Researcher: The target is an acetyltransferase from Actinomycetota: MNFEMRPYKPEEFERACQVRGLETSEAQQRFKARFDSSGTWLDHYLHFALLRDGKLIGDIQLRHCDKTMPDGSGHIGLDIAEDERGKGAGTAALNLAWEWAVANSFHRLEGSTSEENVAMQKAFEKAGWEYEGRLKKLFMHDGVAEDYLSFAKTI

The starting design is a 68-residue minibinder: RVQEFRDALLAAADDLDAARAVFDDFADLVASGEIDQEKNRVDVKRLEFLYFAIVGGDDPEEALRRGR

Modelled complex:
């Protein structure tokens, strides 16, 4: 399997919306500006397409604010198409994002996932990210507040 | 105080320039130390995730409830 991270192409908008789970016209219109700016920073946000053997399967998001984060530090978000989960795409996305980060003068990336998301925790570990702490009751899932586990990779 | 920024971001969810302005005001308070990032770590993280959900095109209330 060959994974690639690159800016979106214009013809990929409908598929990108599917990957992100954006089903309403309103949600898609909110996303359009970010889709069009893929590969460049806009409003503290940068994102890329994730491909497997040329197929668009995911969305990789990078975020940075120089007032709330140290210089050279960023935060990652991932969306993987439902039928592509559990097949190594998360680990591949983390590796590709880290390669990009090092090439772009970052020395640290952070990410977090629910304590119940064992697959993503394993993806962080397989990609060489270190556990750094617990964010208690960060978000609700089905009426239950869940702790999130924070991971980071550094040079 | 972080709650006021959360409400303001939700109100600005369909206007990215307004949302950025609210977030930048929040970020200024963090940088000045008026909002202590270590003492308010969870609330600061929630606000950051809400902002990034808005600028990424997600439903802000759904993202705040579920995270990314």
């Amino acid at each position: 399997m060959n994974f690639e991270m690159r800016p979106y192409k214009p013809e990929e908008f409908e598929r990108a919306c599917q990957v992100r789970g954006l089903e309403t016209s309103e949600a898609q219109q909110r996303f359009k500006a970010r889709f069009d700016s893929s590969g460049t920073w806009l409003d503290h946000y940068l994102h890329f397409a994730l491909l497997r053997d040329g197929k668009l399967i995911g969305d990789i998001q990078l975020r940075h604010c120089d007032k709330t984060m140290p210089d050279g530090s960023g935060h990652i978000g991932l969306d993987i198409a439902e039928d592509e989960r559990g097949k190594g795409a998360g680990t591949a996305a983390l590796n590709l994002a880290w390669e990009w980060a090092v090439a772009n003068s970052f020395h640290r990336l952070e990410g977090s996932t629910s304590e119940e998301n064992v697959a993503m925790q394993k993806a962080f570990e397989k990609a060489g990210w270190e556990y750094e702490g617990r964010l208690k009751k960060l978000f609700m899932h089905d009426g239950v507040a869940e702790d999130y586990l924070s991971f980071a990779k550094t040079i | 105080r972080v709650q006021e920024f959360r409400d303001a971001l939700l109100a600005a969810a369909d206007d990215l320039d307004a949302a950025r302005a609210v977030f930048d005001d929040f970020a200024d308070l963090v940088a000045s130390g008026e909002i202590d990032q270590e003492k308010n770590r969870v609330d600061v993280k929630r606000l950051e995730f809400l902002y990034f959900a808005i600028v990424g095109g997600d439903d802000p209330e759904e993202a705040l409830r579920r995270g990314r």

How does it sit?

Modeller: All structures and binding changes here are computational predictions, unconfirmed by measurement. Binder helix 2 lies along target loop residues Asp43, His44, Cys65, Lys67 and Thr68. Helix 3 runs from target Leu135 and Leu138 across to Arg63 and Tyr45. The following loop meets target Arg20, and the binder's C-terminal end reaches target Met140, His141 and Asp79.

Researcher: In helix 2, binder Phe23 rests against target His44 and Cys65. What happens on changing phenylalanine 23 to alanine?

Modeller: Predicted affinity is lower than for the starting design. Alanine makes no lasting target contact, and binder Asp24 loses its hydrogen bond to target His44. A methyl group probably cannot fill the space the ring occupies, so phenylalanine stays.

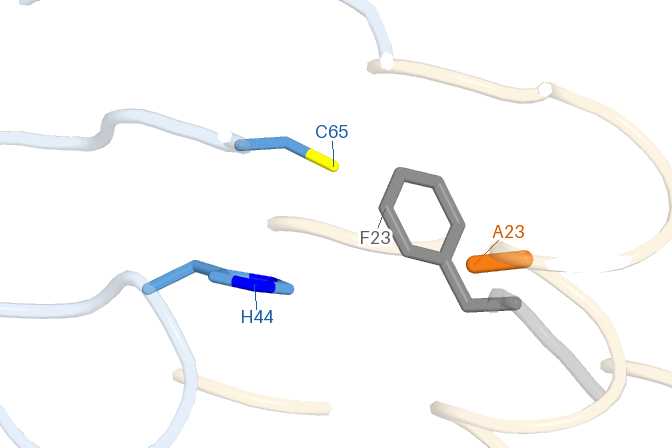
Phenylalanine 23 to alanine beside target His44 and Cys65, with the old side chain gray, the new one orange and target residues blue. Here and below, any dashes link polar atoms that lie close in one sampled model; the discussion ignores those that don't recur across predictions.

Researcher: Binder Glu48, in helix 3, hydrogen-bonds to target Thr68. What about glutamate 48 to tyrosine?

Modeller: This candidate outperforms the start in silico and becomes the best design so far. Tyrosine keeps the hydrogen bond and also packs against target Thr68, as binder Phe26 now does. The likely benefit is a ring that buries surface while its hydroxyl preserves the polar contact.

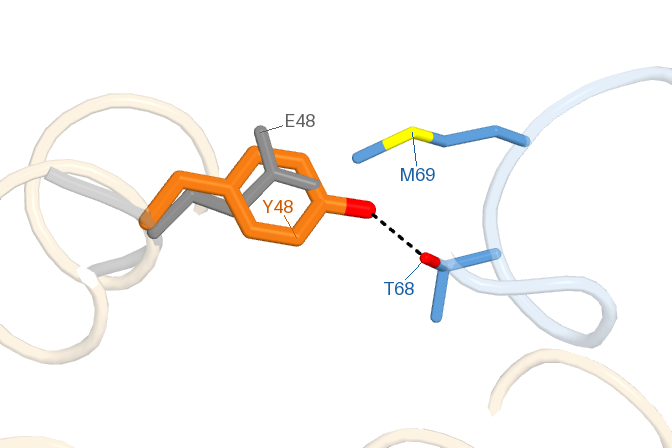
Glutamate 48 to tyrosine, with target Thr68 and Met69.

Researcher: Binder Gly57, in the loop after helix 3, only grazes target Leu22, Ala27, Arg30, Phe31 and Arg34. How does glycine 57 to tyrosine fare?

Modeller: By the model, it is less likely to bind than the best design so far. The ring reaches target Leu22 and Phe31, but contacts elsewhere with target Gln61, Lys67 and Thr68 drop away. Accommodating the bulk may disturb the rest of the interface.

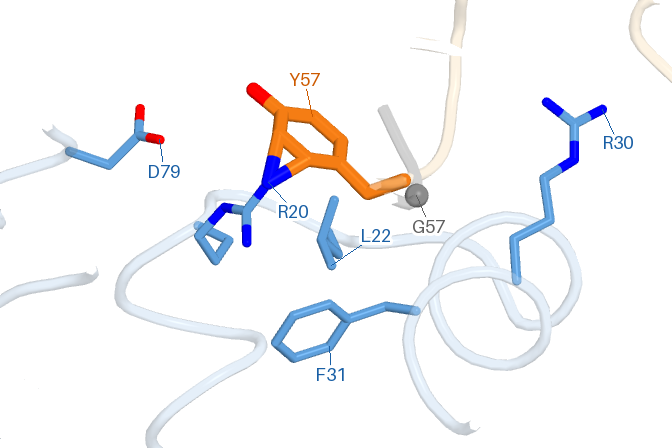
Glycine 57 to tyrosine, with target Arg20, Leu22, Arg30, Phe31 and Asp79.

Researcher: In helix 3, binder Lys45 lies against target Leu135 and Leu138. And lysine 45 to phenylalanine?

Modeller: It underperforms in silico. Phenylalanine touches the same leucines without adding partners, while binder Tyr48 loses its hydrogen bond to target Thr68. Lysine's flexible hydrocarbon stem may already serve this patch, where a rigid ring fits less easily.

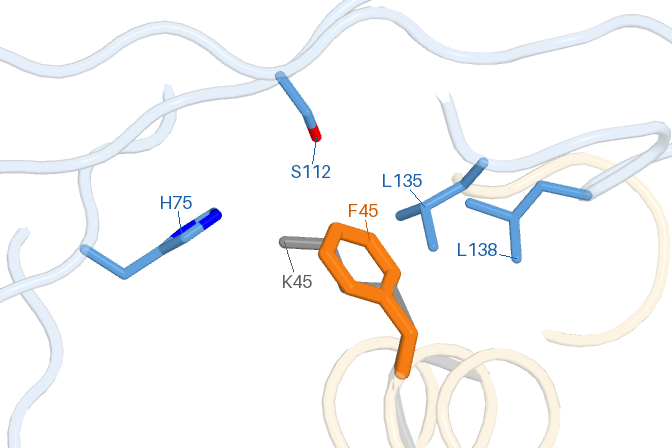
Lysine 45 to phenylalanine, with target His75, Ser112, Leu135 and Leu138.

Researcher: The binder's own Arg20, in helix 2, touches target Asp43 and His44 and forms a salt bridge with the aspartate. What does arginine 20 to glutamine do?

Modeller: It lowers predicted affinity. Glutamine still touches target Asp43, but the salt bridge and the packing with target His44 are gone. This suggests that the acidic spot favors a long, positively charged partner.

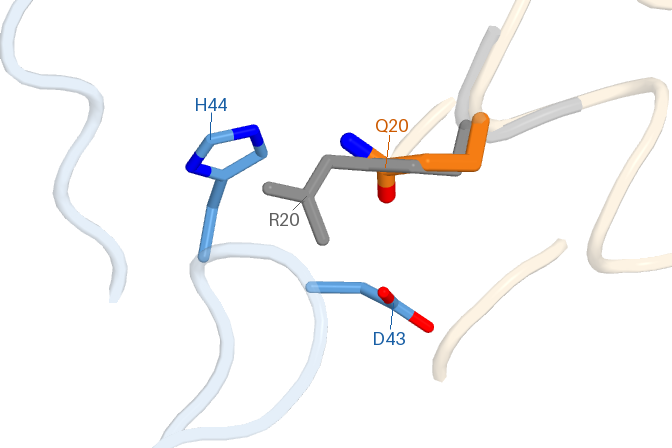
Binder arginine 20 to glutamine, with target Asp43 and His44.

Researcher: Back at the binder ring that meets target His44 and Cys65, what about phenylalanine 23 to valine?

Modeller: Predicted affinity is far lower. Valine only brushes target Cys65 and Thr68, and binder Phe26 and Val30 both lose contact with that threonine. Short and branched near the backbone, valine probably fills the site poorly, and it is also less suited to a helix.

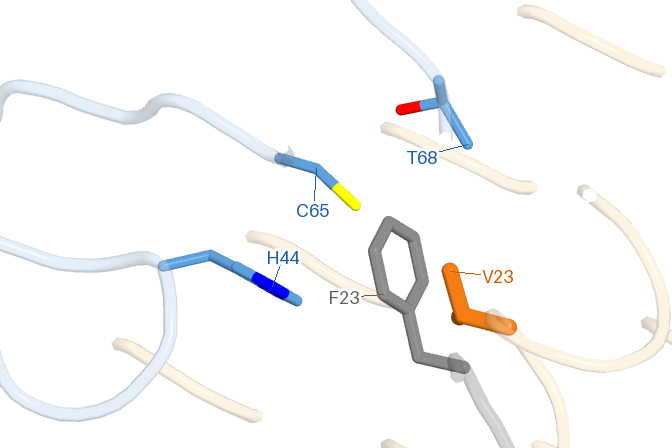
Phenylalanine 23 to valine, with target His44, Cys65 and Thr68.

Researcher: Binder Tyr51, in helix 3, hydrogen-bonds to the backbone of target Asp43 and to target His44, which it also leans against. Suppose we change tyrosine 51 to lysine?

Modeller: The model makes that candidate less likely to bind. Lysine loses those contacts and scarcely reaches target Cys65, while binder Phe23 loses its contact with target His44. Tyrosine's ring and hydroxyl seem to hold this loop in a way a flexible amine cannot.

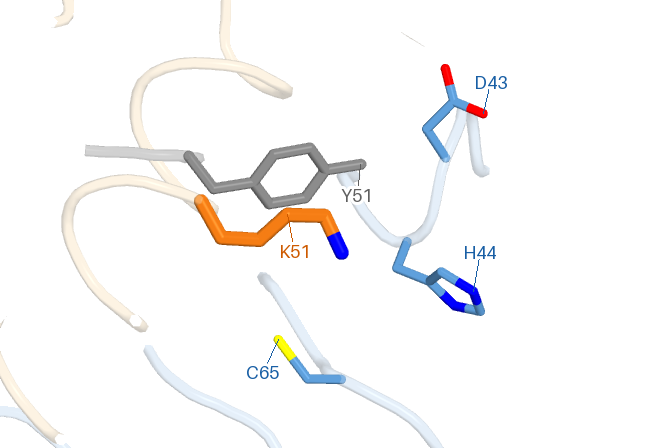
Tyrosine 51 to lysine, with target Asp43, His44 and Cys65.

Researcher: In helix 4, binder Arg66 hydrogen-bonds through its backbone to target His141 and Tyr148. What follows from arginine 66 to histidine?

Modeller: Predicted affinity is about the same, so arginine stays. Histidine lies against target His141 in place of those hydrogen bonds, which may be a roughly even exchange.

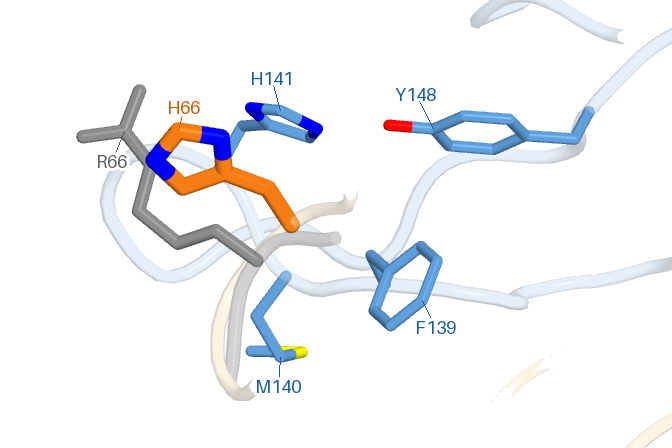
Arginine 66 to histidine, with target Phe139, Met140, His141 and Tyr148.

Researcher: Binder Phe49, in helix 3, contacts target Phe139. How about phenylalanine 49 to aspartate?

Modeller: Predicted affinity is higher, and Asp49 joins Tyr48 in the best design so far. Aspartate still touches target Phe139. Binder Lys45 gains a hydrogen bond to target Ser112, and binder Arg66 now packs against target His141. A smaller side chain may let its neighbors settle, though aspartate's own contact does not explain the gain.

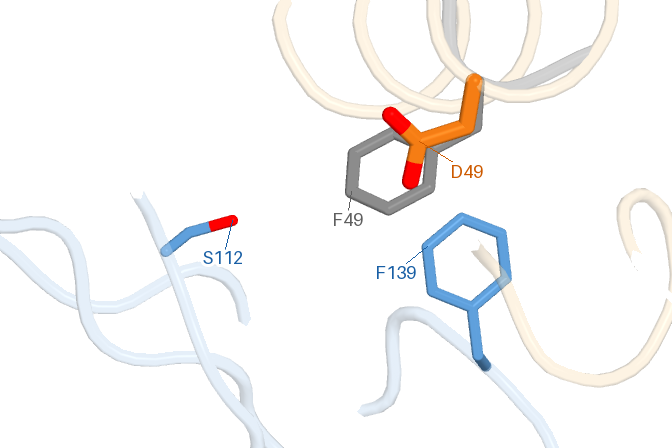
Phenylalanine 49 to aspartate, with target Ser112 and Phe139.

Researcher: Earlier in that helix, binder Val42 touches target Leu138. What about valine 42 to methionine?

Modeller: The two perform about equally in silico, and valine is kept. Methionine reaches target Leu135 as well as Leu138, but binder Tyr51 loses its hydrogen bond to target His44. The gain and loss may cancel.

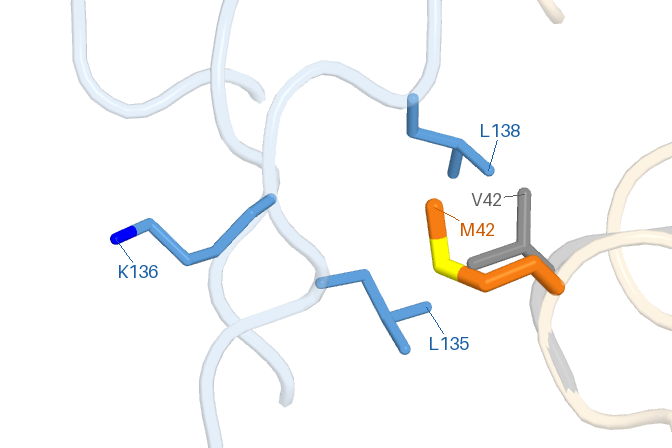
Valine 42 to methionine, with target Leu135, Lys136 and Leu138.

Researcher: Binder Arg46, also in helix 3, hydrogen-bonds to the target backbone at Lys137 and Leu138 and lies against target Leu138 and Phe139. And arginine 46 to methionine?

Modeller: That candidate is far less likely to bind, by the model. Only a glancing contact with target Phe139 remains at this position. Methionine's side chain cannot donate hydrogen bonds, so the change probably releases an anchor on the target loop.

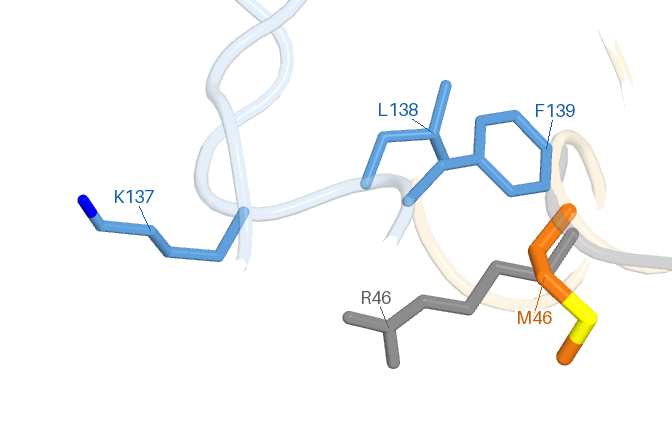
Arginine 46 to methionine, with target Lys137, Leu138 and Phe139.

Researcher: Binder Gly57 now lightly touches target Leu22, Ala27, Arg30 and Phe31. What happens with glycine 57 to lysine?

Modeller: It underperforms in silico by a wide margin. Lysine forms a salt bridge with target Asp79, but the binder shifts, and helix 2 loses contacts with target Asp43 and His44. The new polar contacts apparently cannot make up for that displacement.

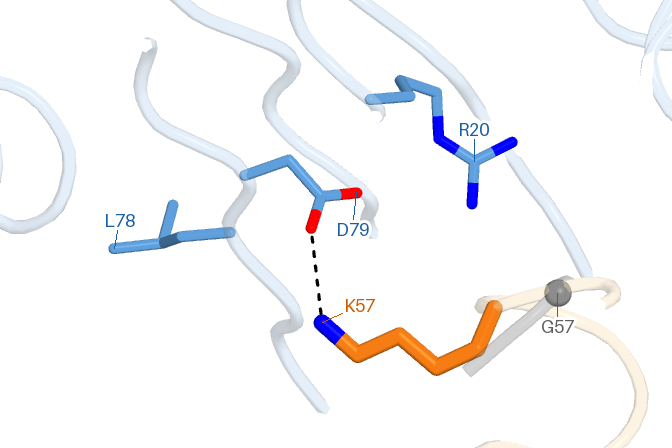
Glycine 57 to lysine, with the old binder laid onto the new pose beside target Arg20, Leu78 and Asp79.

Researcher: At the same lightly touching loop position, what about glycine 57 to glutamine?

Modeller: Predicted affinity is far lower. The model cannot place this candidate reliably, so there are no contacts to interpret. With aromatic, charged and neutral polar replacements all disfavored, the loop may need glycine's small size or its unusual backbone freedom.

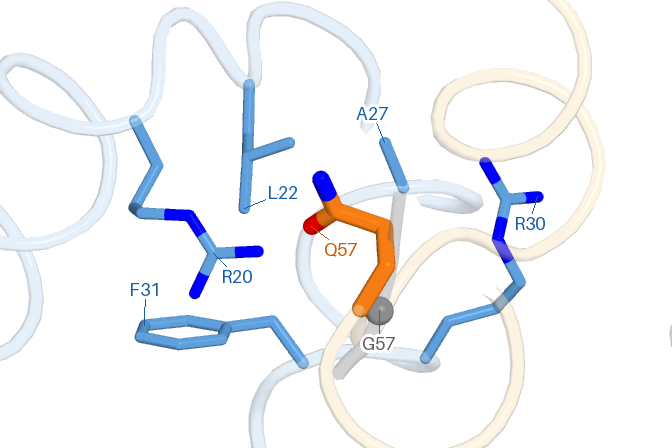
Glycine 57 to glutamine, laid onto the earlier design's pose beside target Arg20, Leu22, Ala27, Arg30 and Phe31.

Researcher: In helix 2, binder Asp24 hydrogen-bonds to target His44. How does aspartate 24 to glutamate compare?

Modeller: Predicted affinity is essentially unchanged, so aspartate remains. Glutamate keeps the bond, packs against target His44 and adds a salt bridge to target Lys67, while binder Ala31 loses contact with that lysine. That loss, or the cost of ordering a longer side chain, may offset the additions.

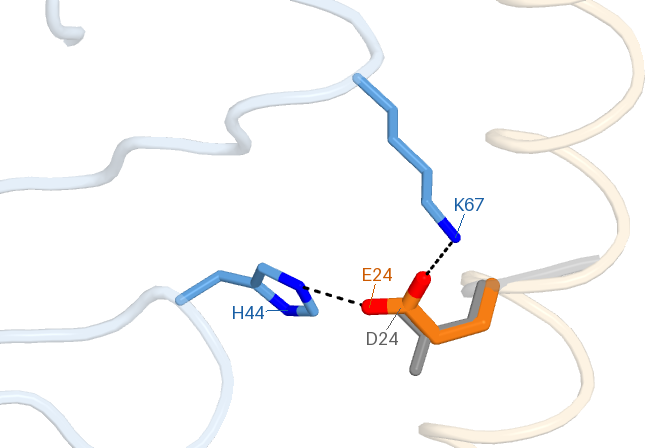
Aspartate 24 to glutamate, with target His44 and Lys67.

Researcher: Returning to binder Arg46, which contacts the target loop from Lys137 to Phe139, what does arginine 46 to proline do?

Modeller: It underperforms the best design so far in silico. Proline still packs against target Leu138 and Phe139, but the hydrogen bonds disappear, and binder Asp49 loses contact with target Phe139. As with methionine, the missing bonds are a likely cause, and proline may also strain the helix.

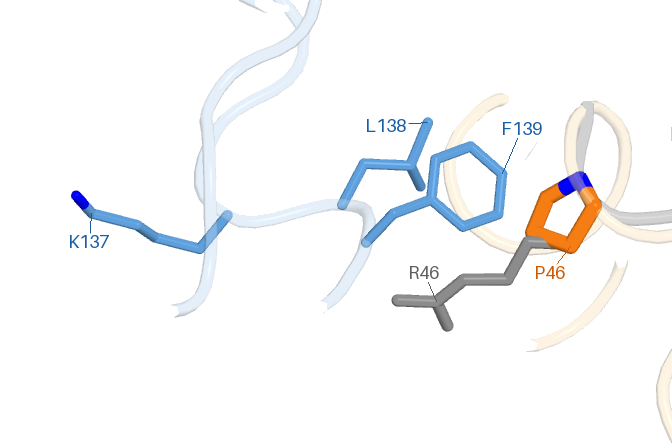
Arginine 46 to proline, with target Lys137, Leu138 and Phe139.

Researcher: Binder Phe23 still sits against target His44 and Cys65. What about phenylalanine 23 to methionine?

Modeller: By the model, binding is less likely. Methionine merely skims target Thr68, and neighboring helix 2 contacts rearrange. Taken with alanine and valine, this suggests that the site favors a broad, flat ring and that hydrophobicity alone is not enough.

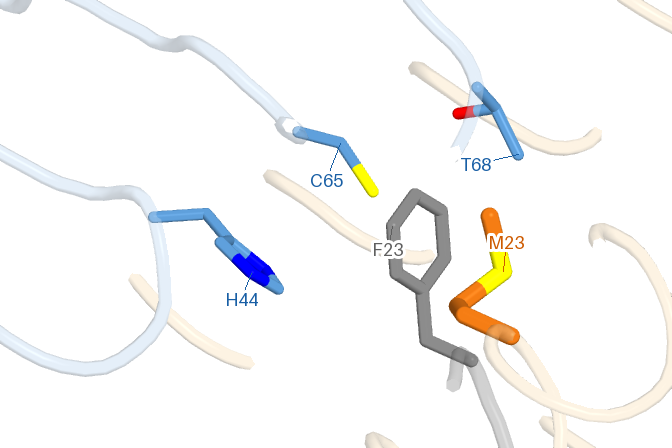
Phenylalanine 23 to methionine, with target His44, Cys65 and Thr68.

Researcher: In helix 3, binder Phe52 nestles against target His44, Arg63 and Met69. And phenylalanine 52 to tryptophan?

Modeller: This candidate outperforms the best design so far in silico, and the change is kept. Tryptophan has the same partners, while some contacts elsewhere are lost, including the hydrogen bond from binder Tyr51 to target His44. The larger ring may cover its partners more fully, but the contacts alone do not explain the gain.

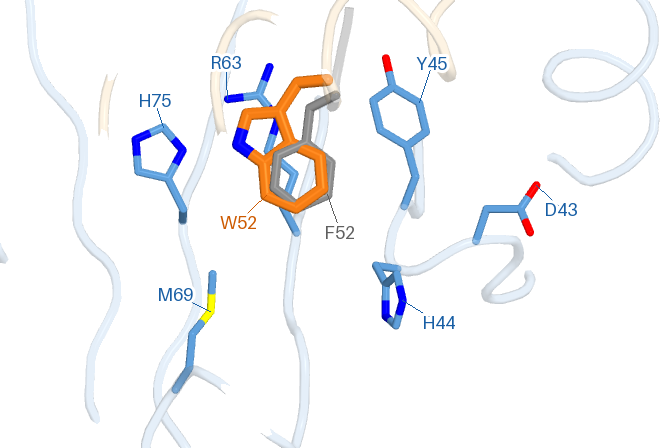
Phenylalanine 52 to tryptophan, with target Asp43, His44, Tyr45, Arg63, Met69 and His75.

Researcher: Which design comes out best overall?

Modeller: The one combining glutamate 48 to tyrosine, phenylalanine 49 to aspartate and phenylalanine 52 to tryptophan. Its predicted affinity is far higher than the starting design's, and its interface is modelled with confidence.

Its sequence is: RVQEFRDALLAAADDLDAARAVFDDFADLVASGEIDQEKNRVDVKRLYDLYWAIVGGDDPEEALRRGR

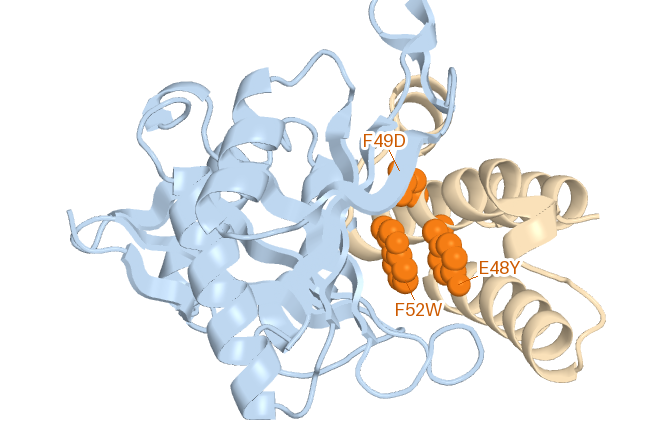
The whole final complex, with the target pale blue, the binder pale orange and the changed side chains Tyr48, Asp49 and Trp52 as orange spheres.

Researcher: What does this target want from a binder?

Modeller: The predictions favor aromatic side chains around target His44 and the stretch from Arg63 to Met69: binder Phe23, Tyr48, Tyr51 and Trp52, with the tyrosines also supplying hydrogen bonds. They favor arginine at binder position 20, to pair with target Asp43, and at 46, to hold the target backbone at Lys137 and Leu138. Lysine at binder position 45 and aspartate at 49 are both preferred to phenylalanine, so a nearby hydrophobic target residue does not always call for a ring.

They argue against replacing binder Gly57 with a bulky residue, removing the rings at 23 or 51, or giving up the hydrogen bonds at 46. The changes tried at binder positions 24, 42 and 66 make little predicted difference, so a new contact is best judged alongside what the rest of the interface loses.